The binder covers a surface of protease synthase and sporulation negative regulatory protein PAI 1, from Enterobacteriaceae, where helices and strands meet and aromatic side chains mix with charged ones. All structures and binding outcomes here are computed, and none has been measured.

Target: MSLKIRAATLQDAPLLSALGSRSYRYHFERFWVSADELQAFIEHEYALHTLEESLADPVVSWFIAEAERPVGFAKISWNRPVPEHSFSGALLNKLYLSPGETGKNYGLLLFEELLQLAQKREQNYLWLEVLEGNDGARRFYQSLGMSHLTSETFSSATQTSTLHILGKSL

The starting binder, an 83-residue minibinder, is the first working design: MTFEEFFEEAKRIAERGRGAGLSDAIRSAFESLDEDEAYEFVSRFVDRFGYARPMSELKAPFEEVSPEAADLFAVIYFGRRMN

Co-folded model of the target and the binder:
């Protein structure tokens, strides 16, 4: 099955809204204590106007991975300061596969294409955040050469959470 | 004041790199905006500034406004940073 990765445009906002909402819930629901907070977050994060603003942002790029149909997507923010460091790089905000599309090597293919794109954009570093309890994602990125940089712990009324920041020189 | 005017005021203050007046601007916005607009305000704020500065620095002006504002910041920050 051939995989094609393409840059998203404003015309893709409805696709990203639907795909993003389903994919976020599928991958991250178990990490949220409050279902109401999760629902409100998904509704705002993947609203059409939110996506349209993001798609129009010149320092943000969205990408769609397609086989016979869309199977995943990614979001990158370019030239972002790395926490607690004096340098900037490409922030991989999102790399999500559609429900049922994991385990087919699509994540690796998408990640490798994004690395090439970041290098072409003259980014010196790629970084991302992974939730402490998401061992699968952490192992995936570490197997692809990303190293732990630092961690950040924060709290809300409903939960305390730790994010690991991983990075890779480009 | 409209949503956009409230957000632009807070953005302008935050871009100057100091906290002076930022909590007041956020408080004024939250006194006027409905619940959905307050959520959008925080969402845009996190999107604009959330990767440029430490989380504790960005959260502080919301903490000065109220525990509820700080909690909204934390929830959105958490959700946005999943990968």

The variant with E40F, A74D and N83E is predicted to associate far less readily than the working design. At the binder's tip, N83 hydrogen-bonds to target Y141 and the backbone of L92 and L95. Glutamate trades these bonds for a salt bridge with target K94, near the like-charged E45. Binder F40 also loses the hydrogen bond to target H49, while D74 still rests on target S156. The tip is a plausible cause, though not an isolated one.

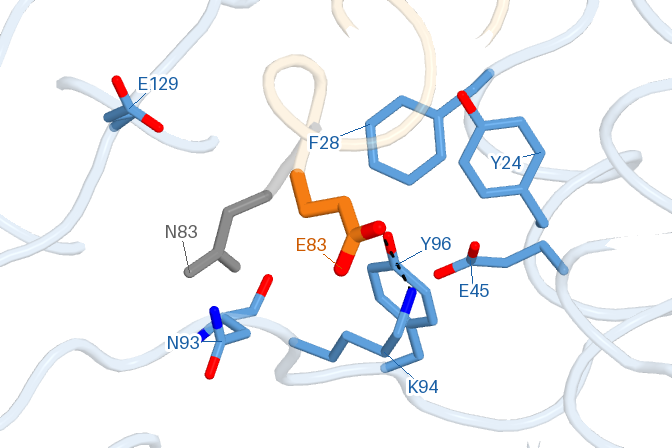
Binder N83E near target Y24, E45, K94 and Y96, with the old side chain gray, the new one orange and target residues blue. In every panel, a dashed line is a polar contact in that particular model; the description keeps to bonds found in a majority of the models.

Y77E, G79T and M82Y yield a binder expected to grip far less firmly. No reliable placement emerges, so only the old contacts are known. Binder Y77 hydrogen-bonds to target E152, which glutamate could repel. The backbone of binder G79 bonds to target Y24, and binder M82 nestles among target Y24, F28, F31 and L131. Extra bulk at either position may crowd the site.

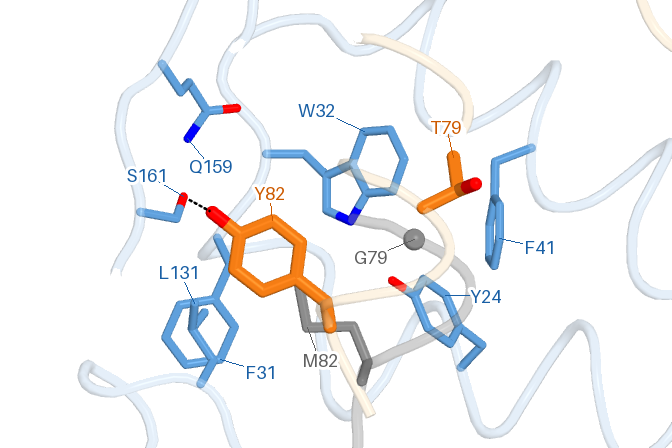
Binder M82Y and G79T beside target Y24, F31, W32 and L131.

With M55A, D71N and F78R, predicted binding is about the same. Binder R78 gives up phenylalanine's contacts with target F31, L131 and F154, but stays against W32 and hydrogen-bonds to Q159. Binder N71 replaces a repulsion from target E37 with a hydrogen bond, and A55 leaves target F154 but bonds through its backbone to E152. Gains and losses may cancel, and the working design stays.

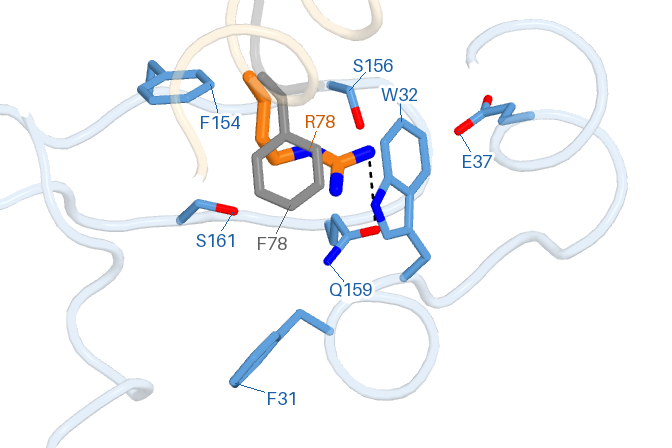
Binder F78R among target F31, W32, F154 and Q159.

Modeling suggests that Y51F, M55A and I76S greatly loosen binding. In the binder's third helix, F51 still lies on target L91 and W127 but has no hydroxyl to bond with N93. Binder A55 again leaves target F154, a loss tolerated before. Binder position 76 only grazes target F41 either way, although serine might weaken the binder's own packing. Suspicion falls on Y51F or I76S.

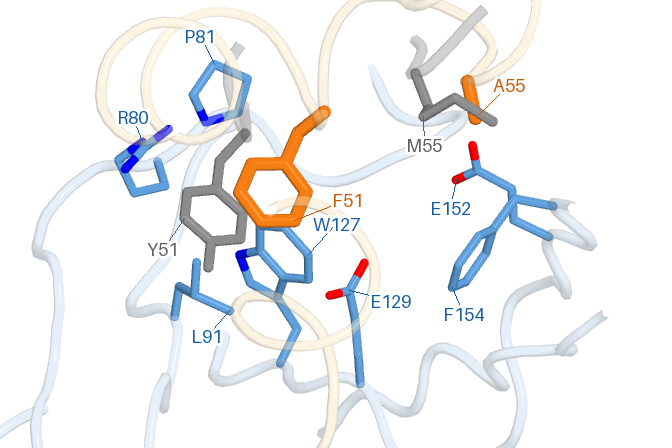
Binder Y51F and M55A with target L91, W127, E152 and F154.

S56E, R80Q and M82L are worth a look because they improve predicted binding. Binder L82 keeps methionine's contacts with target Y24, F28 and L131 and the backbone bond to Y96, losing F31. The less flexible leucine may settle into this hydrophobic pocket at lower cost. Binder Q80 stays on target F41 but forfeits the E45 salt bridge, and E56 makes no lasting contact. No single swap can take the credit, and all three enter the working design.

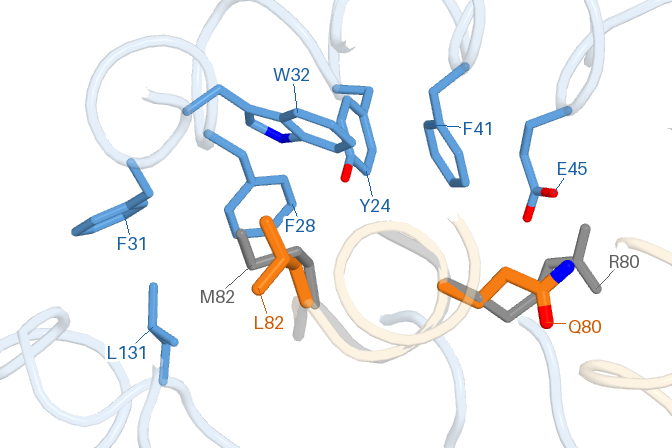
Binder M82L and R80Q near target Y24, F28, F41 and E45.

Adding D36E, Y51L and G79K should make binding far weaker, and the model finds no dependable pose. Binder D36, now hydrogen-bonded to target H44, grows longer, and binder position 51 loses the ring that lies on target L91, W127 and E129. Lysine also puts a long chain where binder G79 meets target Y24, which may be too close a fit.

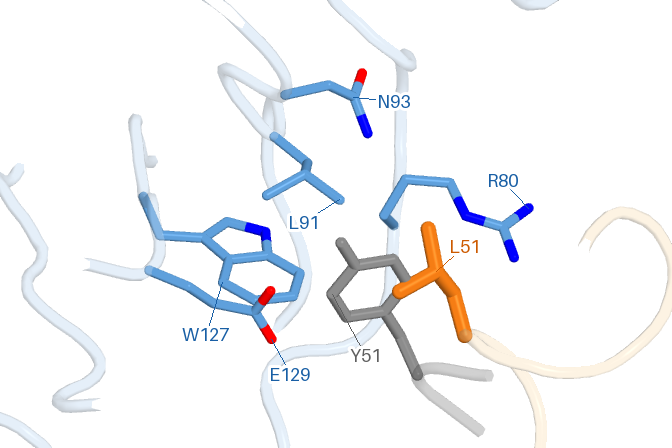
Binder Y51L beside target L91, N93, W127 and E129.

The D36L, F78W and G79D variant is predicted to associate far less readily, with its position on the target unresolved. Binder L36 cannot make aspartate's bond to target H44, and W78 enlarges a ring already surrounded by target F31, W32, L131 and F154. Replacing binder G79 is the common thread among the variants that cannot be placed.

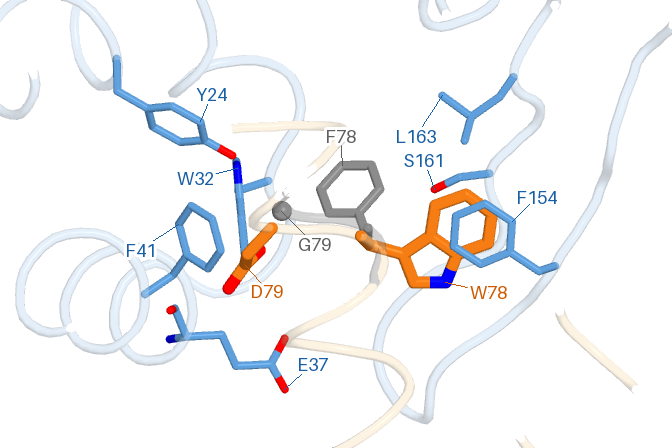
Binder F78W and G79D, laid onto the earlier design's pose, near target Y24, W32, F41 and F154.

Y39V, G79A and Q80F give a binder expected to hold far less firmly, again without a trustworthy pose. Binder V39 removes the tyrosine that lies on target A40 and H44 and bonds to the F41 backbone, while binder F80 adds bulk where glutamine meets F41. Even a methyl group may be too much at binder position 79, though the accompanying swaps prevent a firm conclusion.

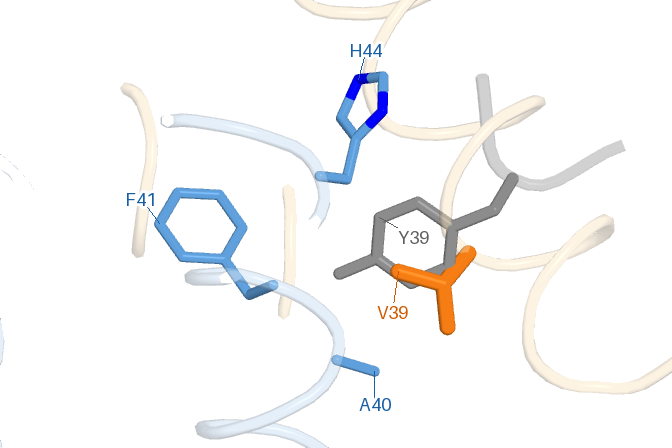
Binder Y39V with target A40, F41 and H44.

With D36N, Y39F and V75I, the variant binds more weakly in the prediction. Binder F39 keeps its ring against target A40 and H44 but loses the bond to the F41 backbone, and binder N36 lets go of H44. Binder I75 retains target W32 and E37 and adds S156. The lost hydrogen bonds may outweigh the added packing.

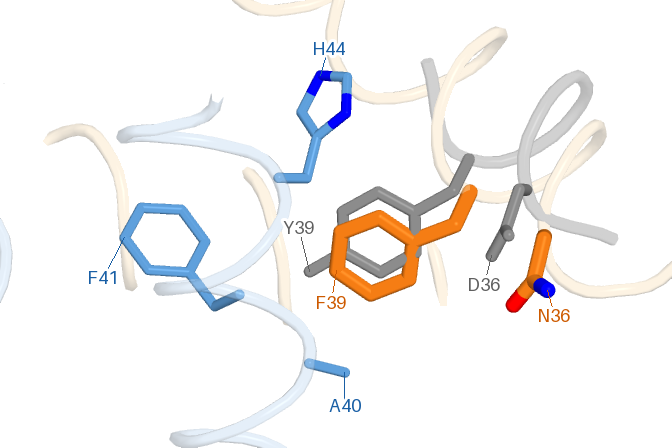
Binder Y39F and D36N beside target A40, F41 and H44.

The modeled complex suggests that Y39F, V75A and N83L loosen binding greatly. Binder L83 loses the hydrogen bonds to target L92, L95 and Y141, and merely brushes F28, N134 and their neighbors. Binder A75 scarcely reaches target W32 and E37, and F39 again lacks its backbone partner. As with N83E, the result suggests that this polar site suits asparagine, whose amide both donates and accepts hydrogen bonds.

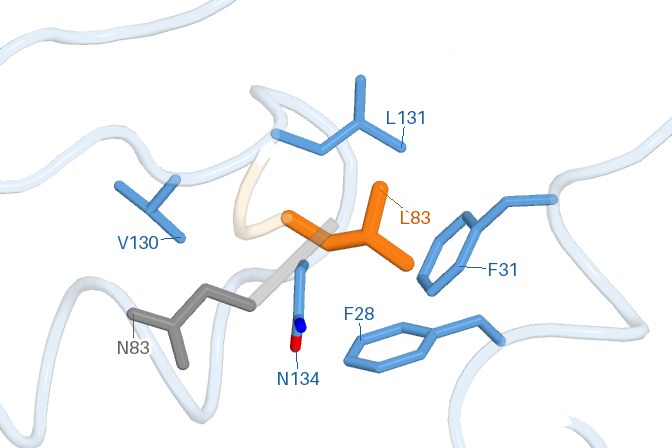
Binder N83L, with the old binder laid onto the new pose, near target F28, F31, V130 and N134.

M55R, F78L and L82S merit attention because they impair predicted binding. Binder R55 gains a salt bridge with target E152, but L78 loses target F31, L131 and S161. Binder S82 hydrogen-bonds to target Y24 instead of packing against it, and binder G79's bond to Y24 disappears. Since F78R is tolerated earlier despite similar losses, the small polar residue at 82 is the likelier cause.

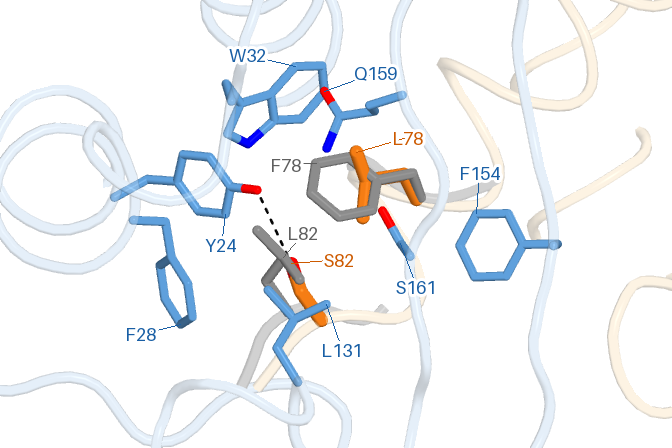
Binder L82S and F78L among target Y24, F28, W32 and L131.

Adding E40K, D47V and Y77R should leave binding about the same. Binder R77 exchanges packing on target F154 for salt bridges with E129 and E152, a natural match for this acidic patch. Meanwhile binder V47 loses the salt bridge to target K75, and K40 touches target H49 without hydrogen-bonding. These changes may offset each other, and none is kept.

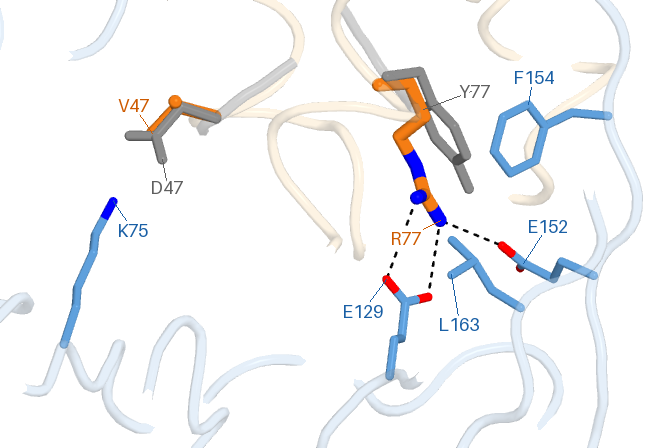
Binder Y77R and D47V with target K75, E129, E152 and F154.

The E40D, M55A and D71N variant is predicted to associate about as readily as the working design. Binder D40 hydrogen-bonds to target H44 as well as H49, and A55 preserves the contacts with target E152 and F154. Binder N71 removes the repulsion from target E37 while keeping the bond to the A157 backbone. These modest changes bring no evident gain and are set aside.

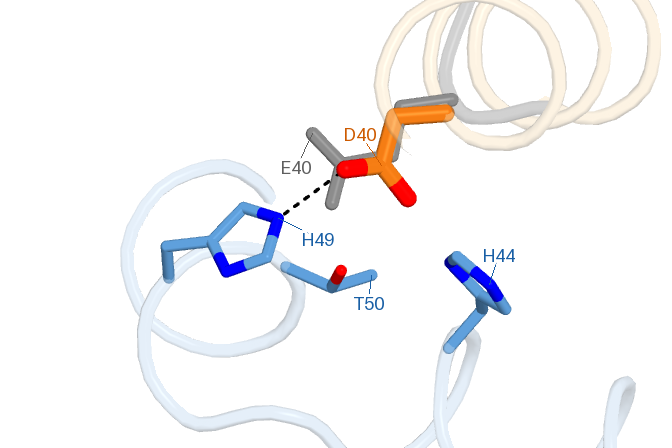
Binder E40D near target H44, H49 and T50.

R18L, D36P and P54R yield a binder expected to grip more firmly. In a binder loop, P54 only skims target E152, whereas arginine forms a salt bridge with E84 and hydrogen-bonds to T150 and the S151 backbone. Binder P36 gives up target H44, which binder S43 now engages, and L18 has no stable target contact. The arginine's reach is the most plausible explanation, and all three swaps join the working design.

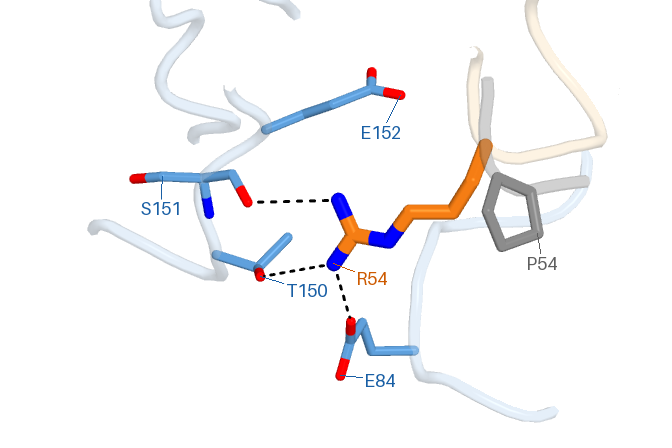
Binder P54R with target E84, T150, S151 and E152.

With P36D, M55A and D71N, predicted binding is about the same, so the working design stays. The restored binder D36 only grazes target H44, while A55 and N71 keep their predecessors' backbone hydrogen bonds. Reversing the proline has little apparent cost, which suggests that it is not the main source of the preceding gain.

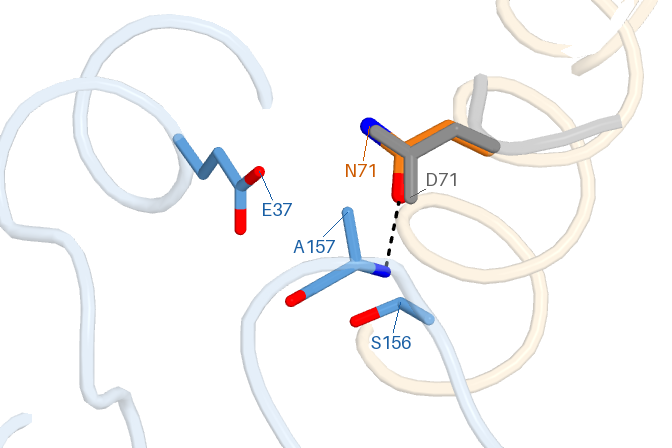
Binder D71N beside target E37, S156 and A157.

The best design carries R18L, D36P, P54R, S56E, R80Q and M82L, and is predicted to bind far better than the start: MTFEEFFEEAKRIAERGLGAGLSDAIRSAFESLDEPEAYEFVSRFVDRFGYARRMEELKAPFEEVSPEAADLFAVIYFGQRLN

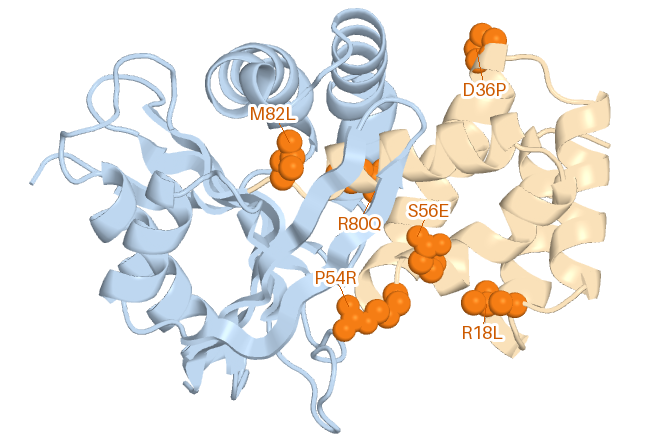
The whole final complex, with the target pale blue, the binder pale orange and side chains that differ from the start as orange spheres.

Because swaps come in groups, the lessons for single positions are inferences. The predictions favor a binder whose fifth helix and tip carry the interface, with glycine at 79 against target Y24, a medium-sized hydrophobe such as leucine at 82 beside target F28 and L131, and asparagine at 83 bonding to target L92, L95 and Y141. Binder F78 packs broadly, though arginine appears tolerated there.

The predictions also favor binder tyrosines at 39 and 51, offering both a ring and a hydroxyl, and arginine at 54 facing target E84. Binder positions 36, 40, 47, 55 and 71 look more forgiving, as does arginine at 77. The changes to avoid are any side chain at 79, a small polar residue at 82, an acidic or hydrophobic residue at 83, and loss of the tyrosine at 39 or 51.